# Side-chain changes in a minibinder against a RelE/ParE family toxin

The starting design is a helical minibinder of 76 residues, set against strands and loops of a type II toxin-antitoxin system RelE/ParE family toxin from Actinomycetes.

Target: MAEKLGRGDEVRRPTGWVVRLIDRQAAKGWETLLTHAPGNLDRAWVAITADPRCRDSLARQHPLRLDLGHVDIDGVAMEQWQYEVTGGGRIWYAIDDARRTVWITQAGTAHPRQTDKRRR

Starting design: MERLSPEDRARFARLLLGDPYEFQALLWRAMDEHGPEGREFDARLAAVPEEEYVEAFYRGLEENPRLREFFREAVR

On binder helix 2, Y21, Q24 and W28 cover a patch around target W92 and P112. Helix 3 reaches target A59, H62 and E84, while backbone groups near its end join E50 and Y53 of helix 4 in holding target R65.

All structures and binding effects here are computed, not measured. Each trial alters the template, meaning the best design so far, and is compared with it.

## 1. P20V, W28Y and L45D

The model suggests that P20V, W28Y and L45D together leave affinity far lower than before. In the template, P20 rests on target D67 and L68, W28 hydrogen-bonds to target Q82 amid extensive packing, and the L45 backbone bonds to target R65. The variant cannot be placed reliably, and no single change can be blamed.

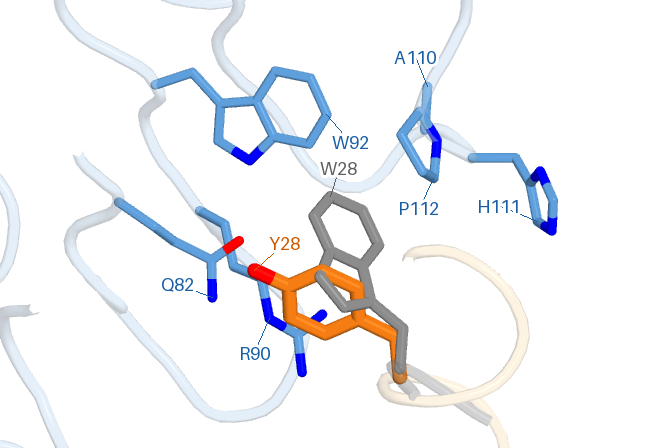
W28Y laid onto the template's pose, with the old side chain gray, the new one orange, and target residues including Q82, R90 and W92 blue. Here and below, any dashes link polar atoms that lie close in one sampled model; only those that persist from model to model count as bonds in the text.

## 2. D32E

Predicted affinity for the D32E variant stays about the same. The longer acid on helix 2 trades a salt bridge with target R90 for a hydrogen bond to target H111, apparently an even exchange.

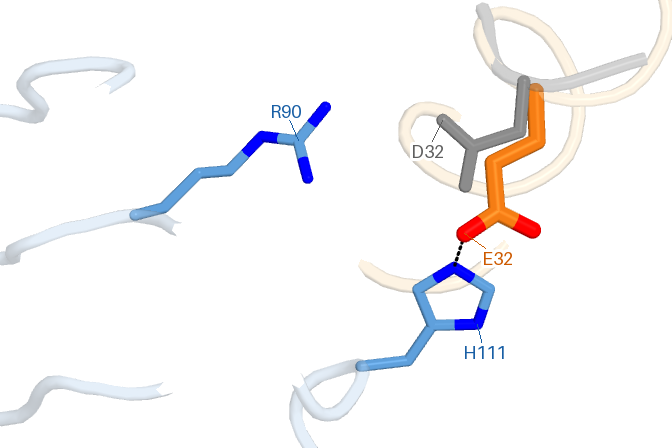
D32E beside target R90 and H111.

## 3. D42Q

All told, the D42Q variant is predicted to bind far more strongly. On helix 3, glutamine keeps the hydrogen bond to target H62 and also packs against that residue. A longer, neutral side chain may fit better here, although contacts shift elsewhere too, with binder A43 now meeting target L58. This variant becomes the template.

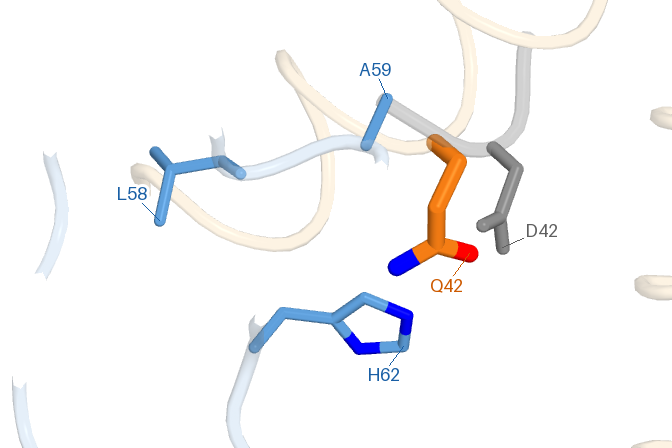
D42Q with target L58, A59 and H62.

## 4. L16R, M31I and P49L

The model suggests that L16R, M31I and P49L lower affinity. Position 16 still only grazes target L66, position 31 loses its faint contact with target A59 and E84, and loop position 49 loses its backbone hydrogen bond to target R65. Proline may help shape that loop, but its effect is not isolated.

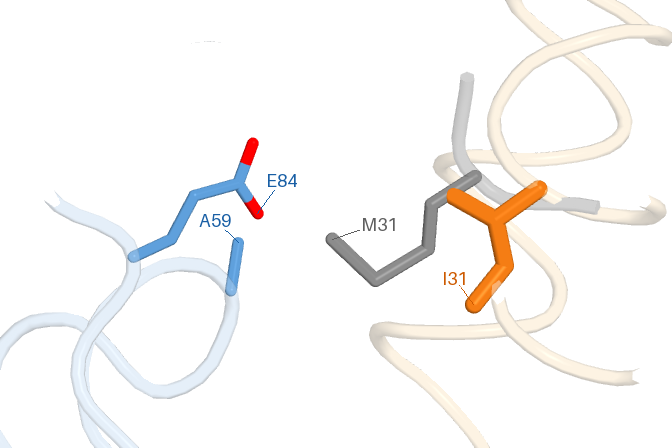
M31I near target A59 and E84.

## 5. E50D

Predicted affinity for the E50D variant goes down. The salt bridge from helix 4 to target R65 survives, but the hydrogen bond to the backbone of target L66 disappears. Aspartate, one methylene shorter, probably cannot reach both partners.

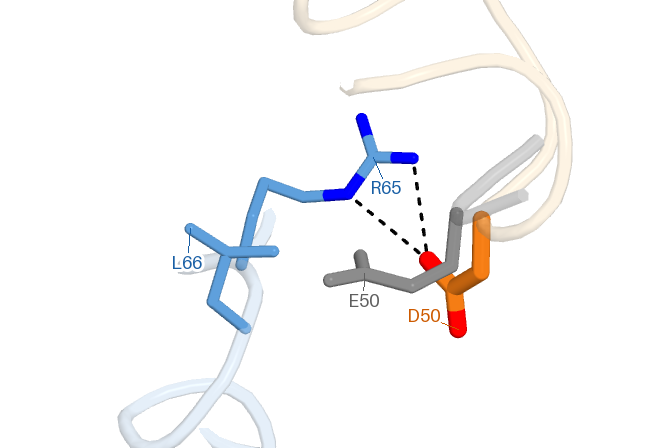
E50D with target R65 and L66.

## 6. M31L, R39F and A46D

All told, the variant with M31L, R39F and A46D is expected to bind far more weakly. In the template, M31 and R39 lie by target E84, the arginine forming a salt bridge, and A46 sits against target L58 and H62. Burying a charge at position 46 could be costly, but without a trustworthy pose the cause remains open.

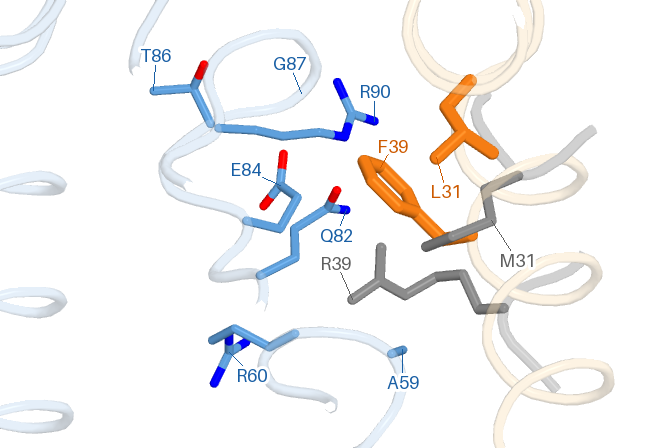
R39F and M31L with target residues including A59, R60 and E84.

## 7. Q24H, Q42I and N64D

The model suggests that Q24H, Q42I and N64D leave affinity about where it was. H24 adds packing against target L64 and a hydrogen bond to the target R65 backbone, whereas I42 gives up the bond to target H62. Loop position 64 of the binder makes no lasting contact either way. Gains and losses may cancel.

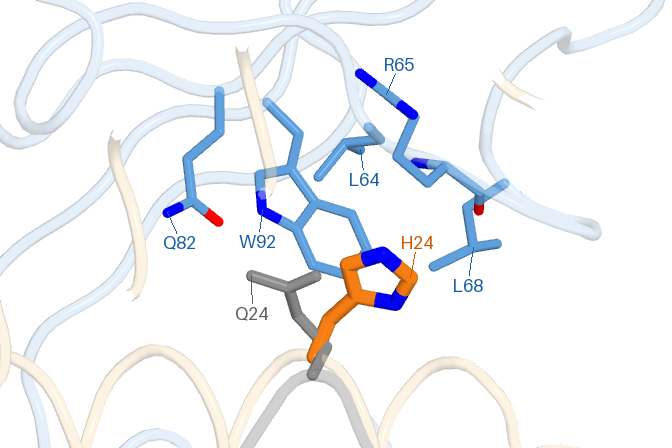
Q24H among target L64, R65, L68 and W92.

## 8. L16I

Predicted affinity for the L16I variant is essentially unchanged. Either isomer only brushes target L66 from helix 1, which suggests a peripheral position.

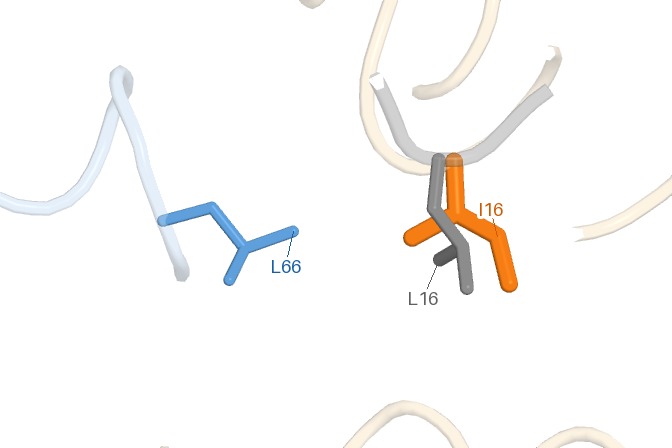
L16I near target L66.

## 9. D32E

All told, D32E, now made alongside Q42, is predicted to bind much as the template does. Aspartate here merely skims target G87, while glutamate forms a salt bridge with target R90. The cost of shedding water from both charges may offset their attraction.

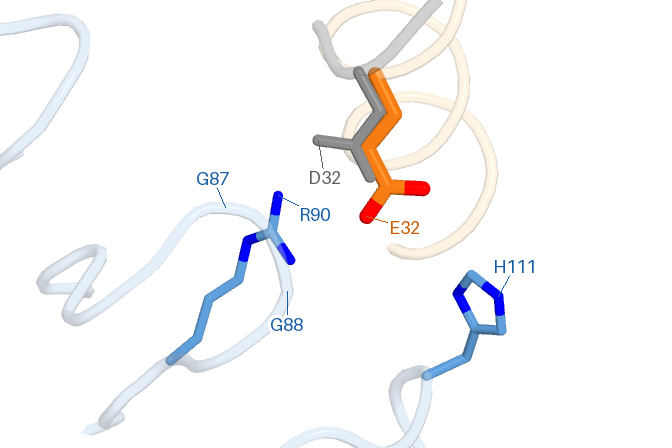
D32E with target G87, R90 and H111.

## 10. A25Y

The model suggests that A25Y leaves affinity roughly level. Tyrosine on helix 2 keeps alanine's contact with target H111 and adds target P112, but binder W28 loses its packing against H111. The ring seems to redistribute contact more than improve it.

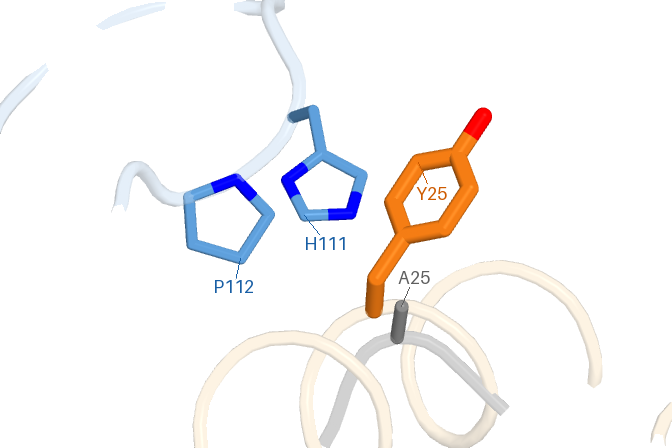
A25Y beside target H111 and P112.

## 11. Y21E, D32E and E50D

Predicted affinity for the variant with Y21E, D32E and E50D falls sharply. No dependable pose emerges. Alone, D32E is neutral and E50D unfavorable, so the larger drop plausibly involves Y21E. It puts a charge in place of a ring that spans target L68, W92 and P112 through Q114, although that change is not tested separately.

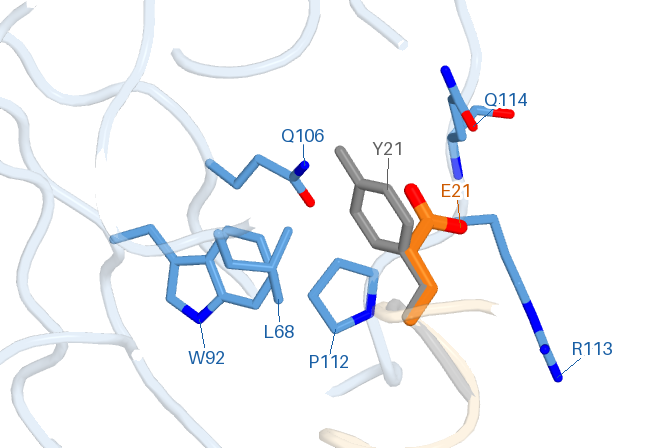
Y21E laid onto the template's pose, with target L68, W92, P112, R113 and Q114.

## 12. M31N

All told, the M31N variant is expected to bind more weakly. Methionine lightly touches target A59 and E84; asparagine hydrogen-bonds to E84, while binder A43 loses contact with target L58. These contacts do not clearly explain the decline.

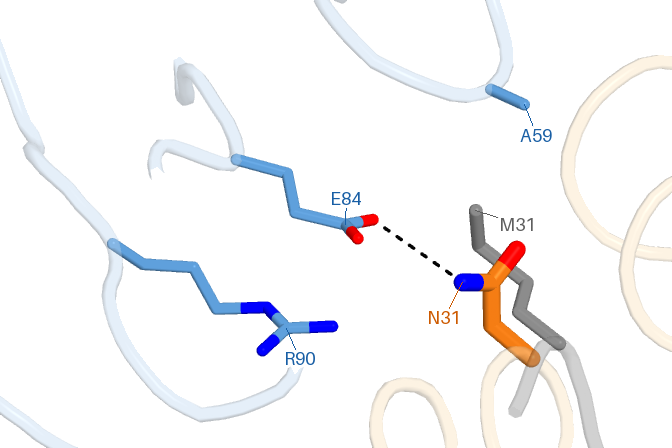
M31N with target A59, E84 and R90.

## 13. R39A

The model suggests that R39A makes little difference to affinity. Shortening this helix 3 side chain removes a salt bridge with target E84 and most contact with target A59, but also withdraws a positive charge from beside target R60. Attraction and repulsion may have been balanced.

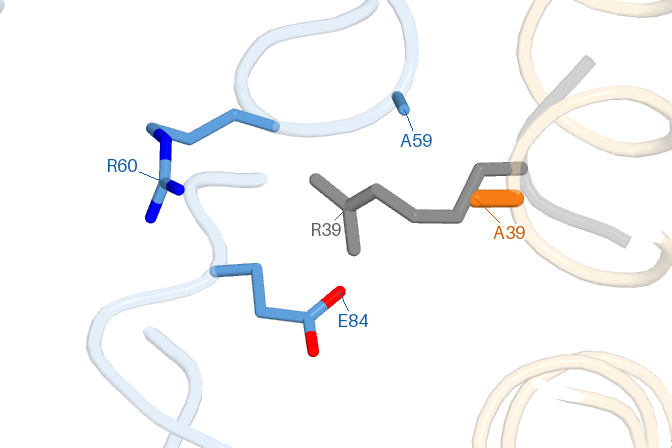
R39A near target A59, R60 and E84.

## 14. A47I

Predicted affinity for the A47I variant drops. Isoleucine on helix 3 packs against target L58, which alanine scarcely reaches. However, binder A46 loses both its own L58 contact and its backbone hydrogen bond to target R55, suggesting that the bulk displaces a well-seated neighbor.

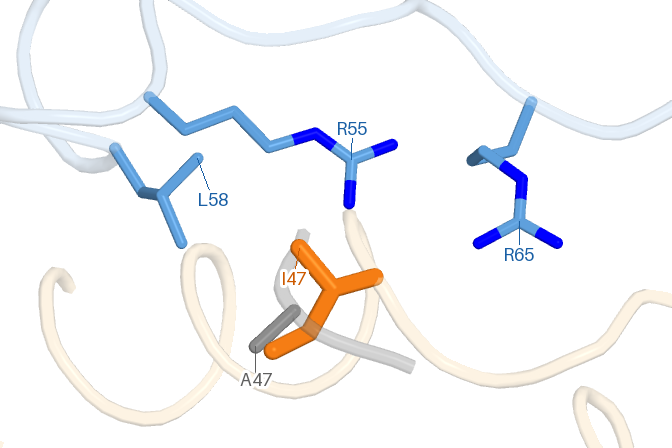
A47I with target R55, L58 and R65.

## 15. D8E, Q24D and M31K

All told, the variant with D8E, Q24D and M31K is predicted to bind more strongly. D24 retains packing against target L68 and W92 and gains a salt bridge with target R90. K31 turns a marginal contact with target E84 into another salt bridge, while position 8 on helix 1 stays out of the interface. Charge pairing is the likely benefit, though no change earns individual credit. All three join Q42 in the template.

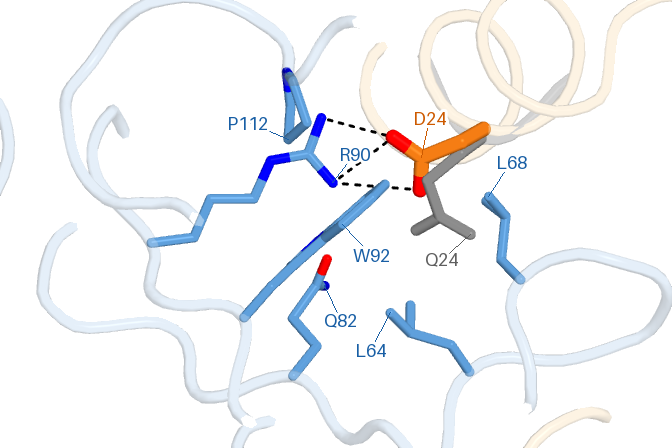
Q24D among target L68, R90 and W92.

## 16. D24F

The model suggests that D24F leaves affinity lower than before. Phenylalanine lies against target L64, Q82, W92 and P112, but forfeits the salt bridge with target R90 and the contact with target L68. Broader packing apparently does not repay those losses.

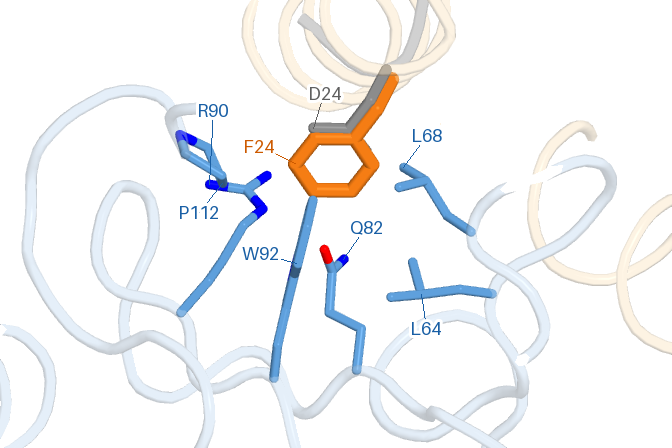
D24F with target L64, Q82, R90, W92 and P112.

## 17. A25T

Predicted affinity for the A25T variant goes down. Threonine still meets target H111, while binder W28 shifts from target H111 to A110. The neutral A25Y change also breaks that W28 contact, so neither this loss nor size is a sufficient explanation. Threonine's β-branching may suit the helix poorly.

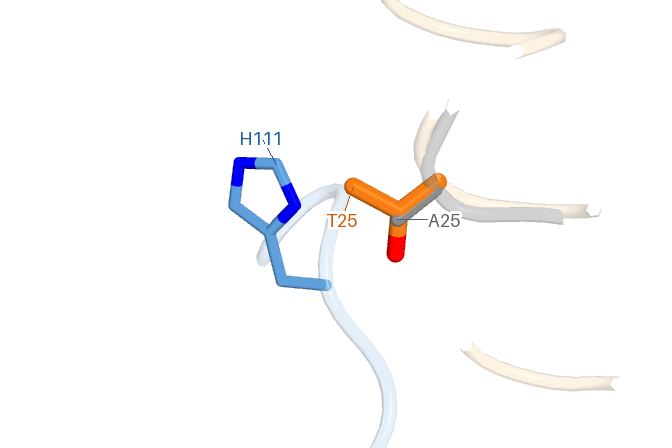
A25T beside target H111.

## The final design and what the target favors

The best design comes from trial 15 and carries D8E, Q24D, M31K and D42Q. Its interface is modelled with confidence, and its predicted binding is far stronger than that of the start.

Final design: MERLSPEERARFARLLLGDPYEFDALLWRAKDEHGPEGREFQARLAAVPEEEYVEAFYRGLEENPRLREFFREAVR

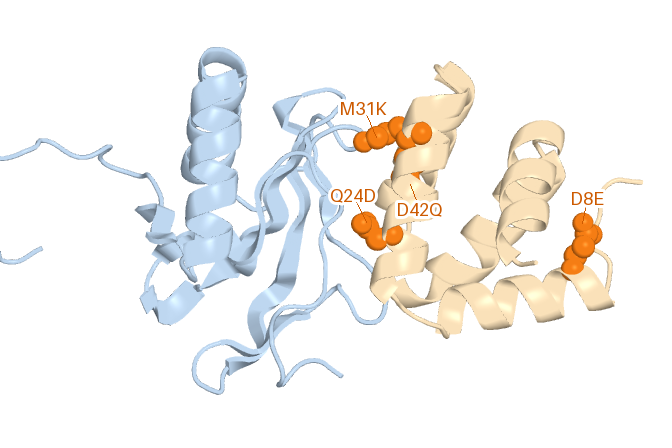
The final complex, with the target pale blue, the binder pale orange, and side chains that differ from the start as orange spheres.

The predictions favor a helix 2 that retains aromatic Y21 and W28 along the target surface from L68 and W92 to H111, although both are replaced only in combinations. They also favor aspartate at position 24 facing target R90, together with lysine at 31 facing target E84. Glutamine at 42 gives the clearest single gain, even though its contact with target H62 is not among those seen in the final interface. Around target R65 and L66, the preferred arrangement keeps the binder's backbone hydrogen bonds, Y53 and the full reach of E50.

The predictions argue against phenylalanine at binder position 24, threonine at 25, asparagine at 31, isoleucine at 47 and aspartate at 50. The changes L16I, A25Y, D32E and R39A are tolerated without benefit. On this surface, a new contact seems most useful when the packing and polar bonds around it survive.